A lone tryptophan, set in a loop, marked the binding site on the target, a ubiquitin-like domain-containing protein from an unclassified virus. The binder was a 63-residue minibinder of three helices. All structures and effects on binding described here were computational predictions, and none was measured.

Target sequence: MQLFTRGLYKCTLDVTSDTTVIELFDMIMTKMSWVCREDVYIIHNGRVLDITSDMTISEAKIKQLATLDICGRLRGNCPKCNDVSNSITKNND

Starting binder: SELEEFMRRVMSNEKVGEQAKSFFMEMYNQIKAVKDPEKRERDKRQLFGYYRNYLAQQAASNS

The binder's second helix lay against target Leu8, Tyr9 and Lys10, while its third reached target Asp39 and Gly76. Both helices contacted the target's Trp34 and Leu74.

The first mutant, Met27 to Trp, Gln46 to Ser and Asn53 to Ile, was expected to reduce affinity. Binder Gln46 had hydrogen-bonded to target Asp39 and the backbone of Arg75 and Gly76, and binder Asn53 to the Trp34 backbone. Serine was probably too short, and the isoleucine side chain could form no such bond, but the complex could not be modelled reliably.

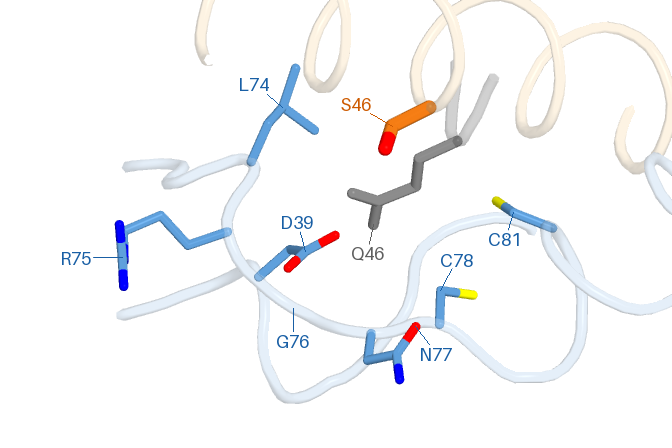
Gln46 to Ser is shown with the old side chain in gray, the new one in orange and target residues, including Asp39, Arg75 and Gly76, in blue. Dashes in these pictures mark polar contacts in a single prediction; the text follows the consensus of the predictions, so the two can differ.

Phe23 to Ala with Asn53 to Ser was also expected to reduce affinity. Binder Ala23 still met target Leu8 and Trp34 but no longer reached Val35, and Ser53 lacked the hydrogen bond to the Trp34 backbone. New contacts from binder Phe24 and Met27 to that tryptophan apparently did not compensate.

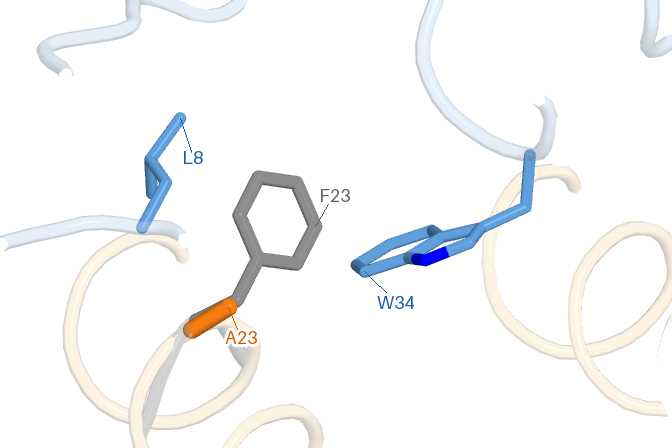
Phe23 to Ala is shown beside target Leu8 and Trp34, with the old binder laid onto the new pose.

Changing Ala20 to Tyr and Met27 to Thr was expected to reduce affinity. The tyrosine gained contact with target Tyr9 and a hydrogen bond to the target's Lys31 backbone, but the threonine lost Leu8. Binder Gln19, Asn53 and Gln57 also lost bonds to the target backbone, suggesting a wider disturbance. The starting design remained the current lead.

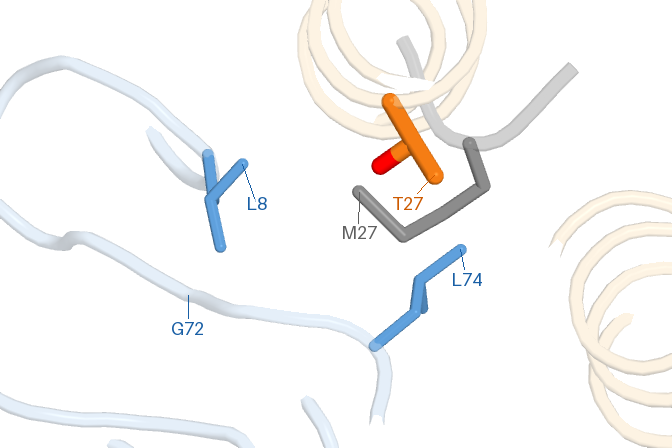
Met27 to Thr is shown near target Leu8, Gly72 and Leu74.

Lys15 to Val, Gln19 to Asn and Glu26 to Ile were together expected to enhance affinity, and this mutant became the current lead. Binder Asn19 preserved the contacts with target Tyr9 and Lys10, including the backbone hydrogen bond, while position 15 stayed off the interface. Isoleucine may have suited the nonpolar target Leu8 better than glutamate had, but the unchanged partners left the gain unexplained.

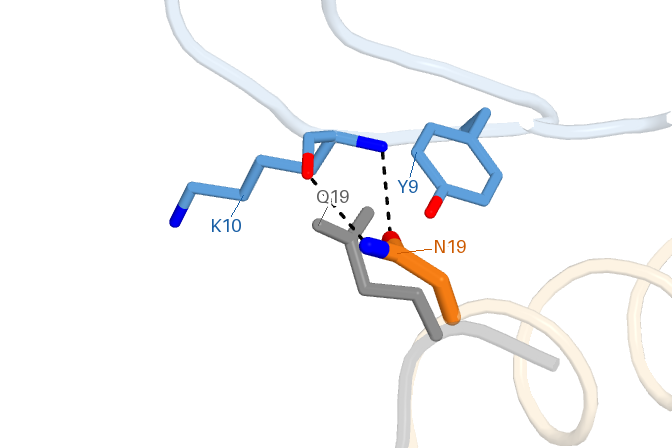
Gln19 to Asn is shown next to target Tyr9 and Lys10.

The combination of Met27 to Tyr, Asp43 to Glu and Gln46 to Ser was expected to reduce affinity sharply. All three original residues had touched target Leu74, and no dependable complex emerged without them. Both mutants carrying Ser46 had now behaved this way, implicating the glutamine's hydrogen bonds, although both also placed an aromatic ring at position 27.

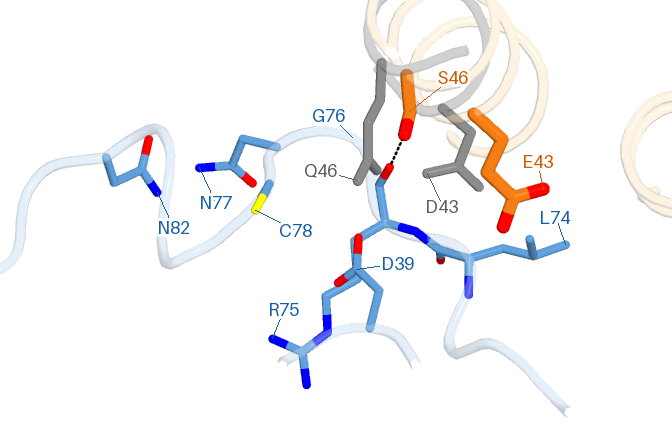
Gln46 to Ser and Asp43 to Glu are shown with target Asp39, Leu74, Arg75 and Gly76.

A large reduction in affinity was expected from Phe24 to Asp, Tyr50 to His and Tyr54 to Phe. Binder Tyr50 had lain among target Trp34, Val35, Cys36, Leu74 and Cys81, hydrogen-bonding to Asp39 and the Cys36 backbone. Binder Tyr54 had rested against Trp34, which Phe24 only grazed. Histidine plausibly lacked the tyrosine's reach, but the mutant's placement was too uncertain to tell.

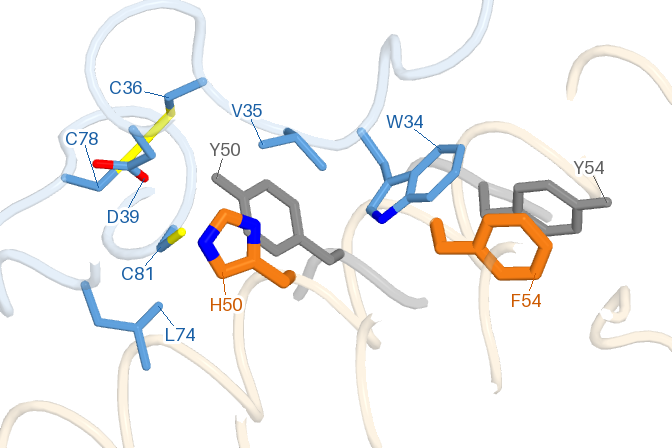
Tyr50 to His and Tyr54 to Phe are shown with target Trp34, Cys36, Asp39 and Leu74.

Returning Ile26 to Glu while changing Gln57 to Ser was expected to leave affinity about the same, so neither was kept. Binder Glu26 still met target Leu8. Ser57 only brushed target Ser33, giving up the glutamine's hydrogen bonds to Ser33 and Trp34. Unless the substitutions offset each other, those bonds contributed little.

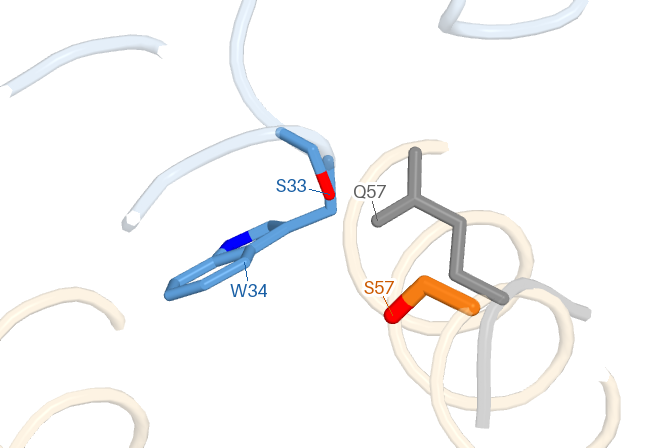
Gln57 to Ser is shown beside target Ser33 and Trp34.

Asn19 to Tyr, Phe24 to Ala, Asp43 to Glu and Arg45 to Tyr were expected to reduce affinity greatly. Binder Tyr19 kept target Tyr9 but lost Lys10 and its backbone hydrogen bond, and binder positions 24 and 53 no longer rested against Trp34. Glu43 still met target Leu74, and position 45 had no stable partner, so the losses at Lys10 and Trp34 seemed the likelier causes.

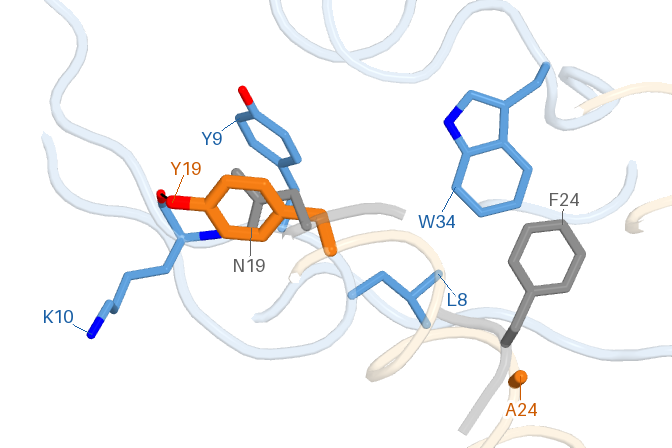
Asn19 to Tyr and Phe24 to Ala are shown near target Tyr9, Lys10 and Trp34.

Reduced affinity was expected for Asn19 to Val, Gln30 to Tyr and Ile31 to Trp. Binder Val19 met target Tyr9 and Met32 but lost the bond to the Lys10 backbone. Tyr30 gave up the bond to the target's Gly72 backbone, and Trp31 lost Leu74. Each substitution removed an interaction, so none could be singled out.

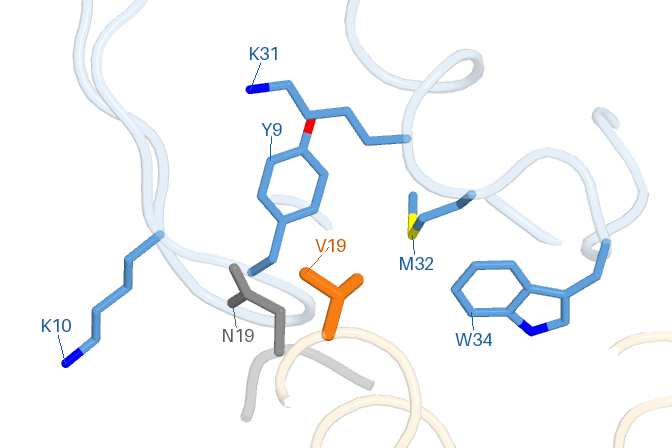
Asn19 to Val is shown with target Tyr9, Lys10 and Met32.

Ser22 to Thr with Gln57 to Lys was expected to enhance affinity, and both entered the current lead. Binder Thr22 made a glancing new contact with target Gly7, while Lys57 stayed against Ser33 and Trp34 without the glutamine's hydrogen bonds. Binder Lys39 also regained a bond to the target's Leu74 backbone. Any of these changes may have helped.

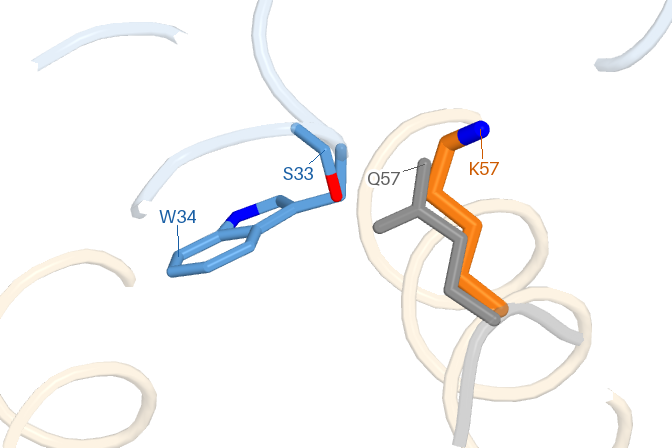
Gln57 to Lys is shown beside target Ser33 and Trp34.

Phe23 to Val and Tyr54 to Phe were expected to reduce affinity substantially. Binder Val23, like alanine before it, fell short of target Val35, and binder Met27 lost Leu8. Phe54 remained against target Trp34. This suggested that position 23 needed a large side chain, although a cost from removing the Tyr54 hydroxyl could not be excluded.

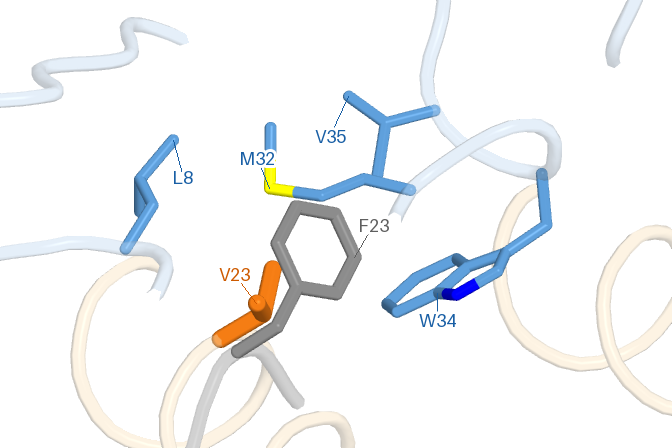
Phe23 to Val is shown among target Leu8, Met32, Trp34 and Val35.

A mutant combining Asn19 to Ser, Phe23 to Tyr, Arg45 to Phe and Tyr54 to Ile was expected to reduce affinity steeply. Binder Ser19 lost target Lys10, whereas Tyr23 kept its partners and added Met32, Ile54 retained Trp34, and Phe45 lost only a faint contact. The binder shifted, separating its Met27, Gln46 and Lys57 from target Leu8, Gly76 and Trp34, respectively. Retaining an aromatic ring at position 23 was evidently not enough to preserve the fit.

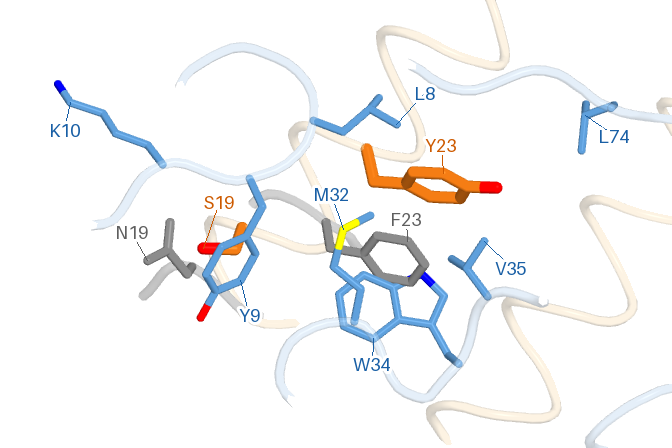
Phe23 to Tyr and Asn19 to Ser are shown with target Leu8, Tyr9, Lys10, Met32 and Trp34.

Little change in affinity was expected from Glu4 to Asp, Gly17 to Asp and Phe24 to His, and the current lead was retained. Binder positions 4 and 17 made no lasting target contact, and His24 skimmed target Trp34 as phenylalanine had, consistent with a peripheral role.

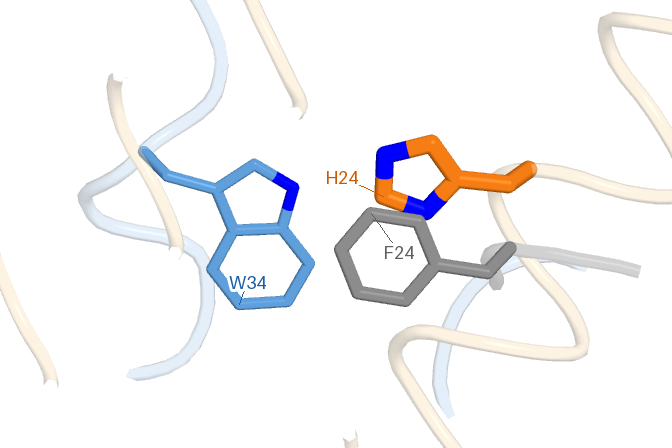
Phe24 to His is shown near target Trp34.

Glu38 to Gly with Asp43 to Lys was likewise expected to leave affinity essentially unchanged, and was not adopted. Position 38 lay off the interface. Binder Lys43 stayed against target Leu74 and bonded to its backbone, but binder Lys39 lost the equivalent bond, so one lysine seemed simply to replace the other.

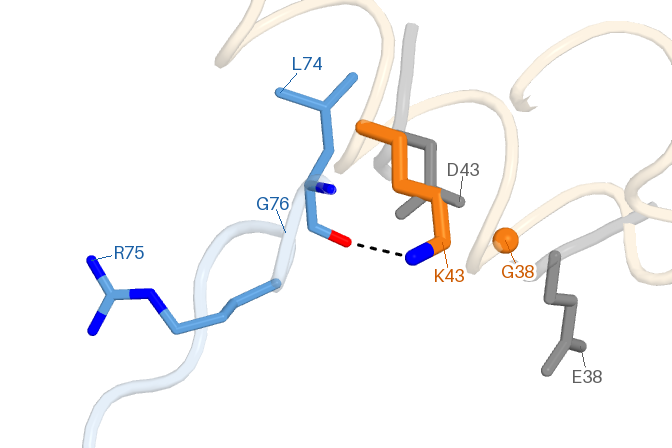
Asp43 to Lys and Glu38 to Gly are shown with target Leu74, Arg75 and Gly76.

Gly17 to Asp, Phe24 to His, Lys57 to Val and Ser61 to Ala were expected to enhance affinity, and all were carried forward. Binder Val57 left target Ser33 but kept Trp34, the other three made no stable contact, and binder Tyr50 gained target Cys78. Because Asp17 and His24 had appeared in a neutral mutant, the benefit more plausibly came from nonpolar valine against the tryptophan or from alanine stabilizing the helix.

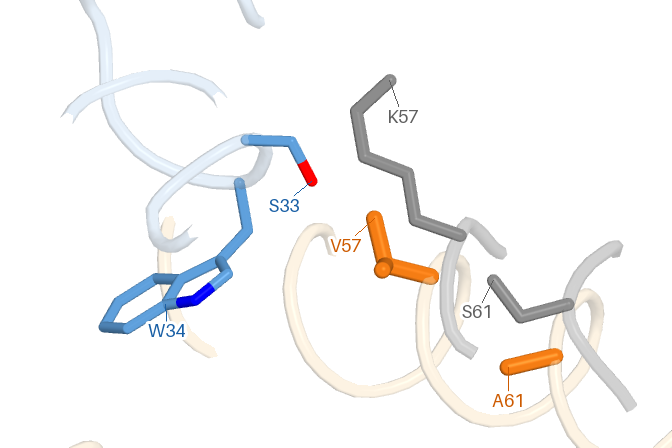
Lys57 to Val and Ser61 to Ala are shown with target Ser33 and Trp34.

Asp43 to Phe, Tyr50 to Phe, Arg52 to Tyr and Asn53 to Glu were expected to reduce affinity severely. Lacking the hydroxyl, binder Phe50 lost the hydrogen bonds to target Cys36 and Asp39 and touched only Val35 and Leu74. Phe43 and Glu53 lost bonds to the target backbone at Gly76 and Trp34, while position 52 remained without a partner. Dismantling this polar network probably accounted for the decline.

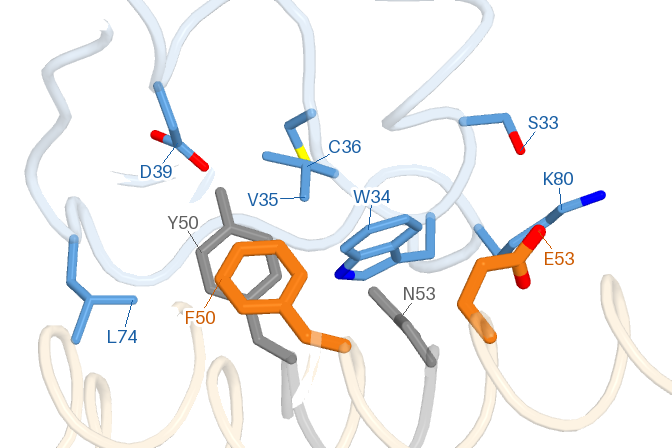
Tyr50 to Phe and Asn53 to Glu are shown with target Trp34, Cys36, Asp39, Leu74 and Lys80.

The best design carried Lys15 to Val, Gly17 to Asp, Gln19 to Asn, Ser22 to Thr, Phe24 to His, Glu26 to Ile, Gln57 to Val and Ser61 to Ala. Together these were expected to enhance affinity greatly over the start, and the interface was modelled with confidence.

Final binder: SELEEFMRRVMSNEVVDENAKTFHMIMYNQIKAVKDPEKRERDKRQLFGYYRNYLAVQAAANS

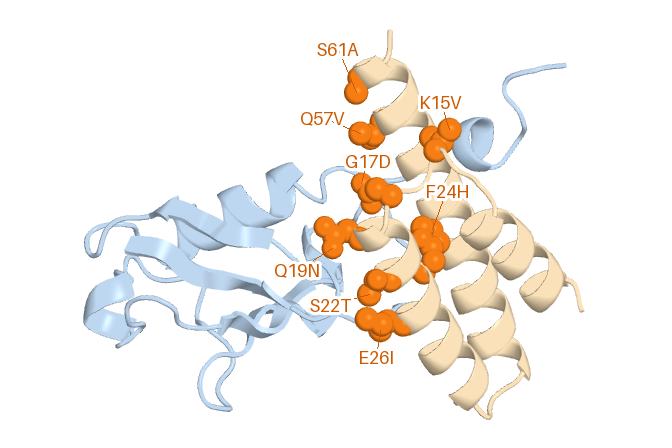
The final complex is shown with the target in pale blue, the binder in pale orange and side chains that differ from the start as orange spheres.

Overall, the predictions favored nonpolar cover for target Leu8, Trp34, Val35 and Leu74, supplied by the binder's aromatic Phe23, Tyr50 and Tyr54 and aliphatic Ile26, Met27, Ile31 and Val57. They also favored side chains able to hydrogen-bond to the backbone of the target: amides at binder positions 19, 30, 46 and 53, and the Tyr50 hydroxyl, which shared target Asp39 with Gln46. Binder positions 24, 26, 43 and 57 tolerated some variety. Although no substitution was tested alone, the predictions argued against shrinking Phe23, replacing Met27 or Tyr54, removing those amides, or giving up the tyrosine at position 50.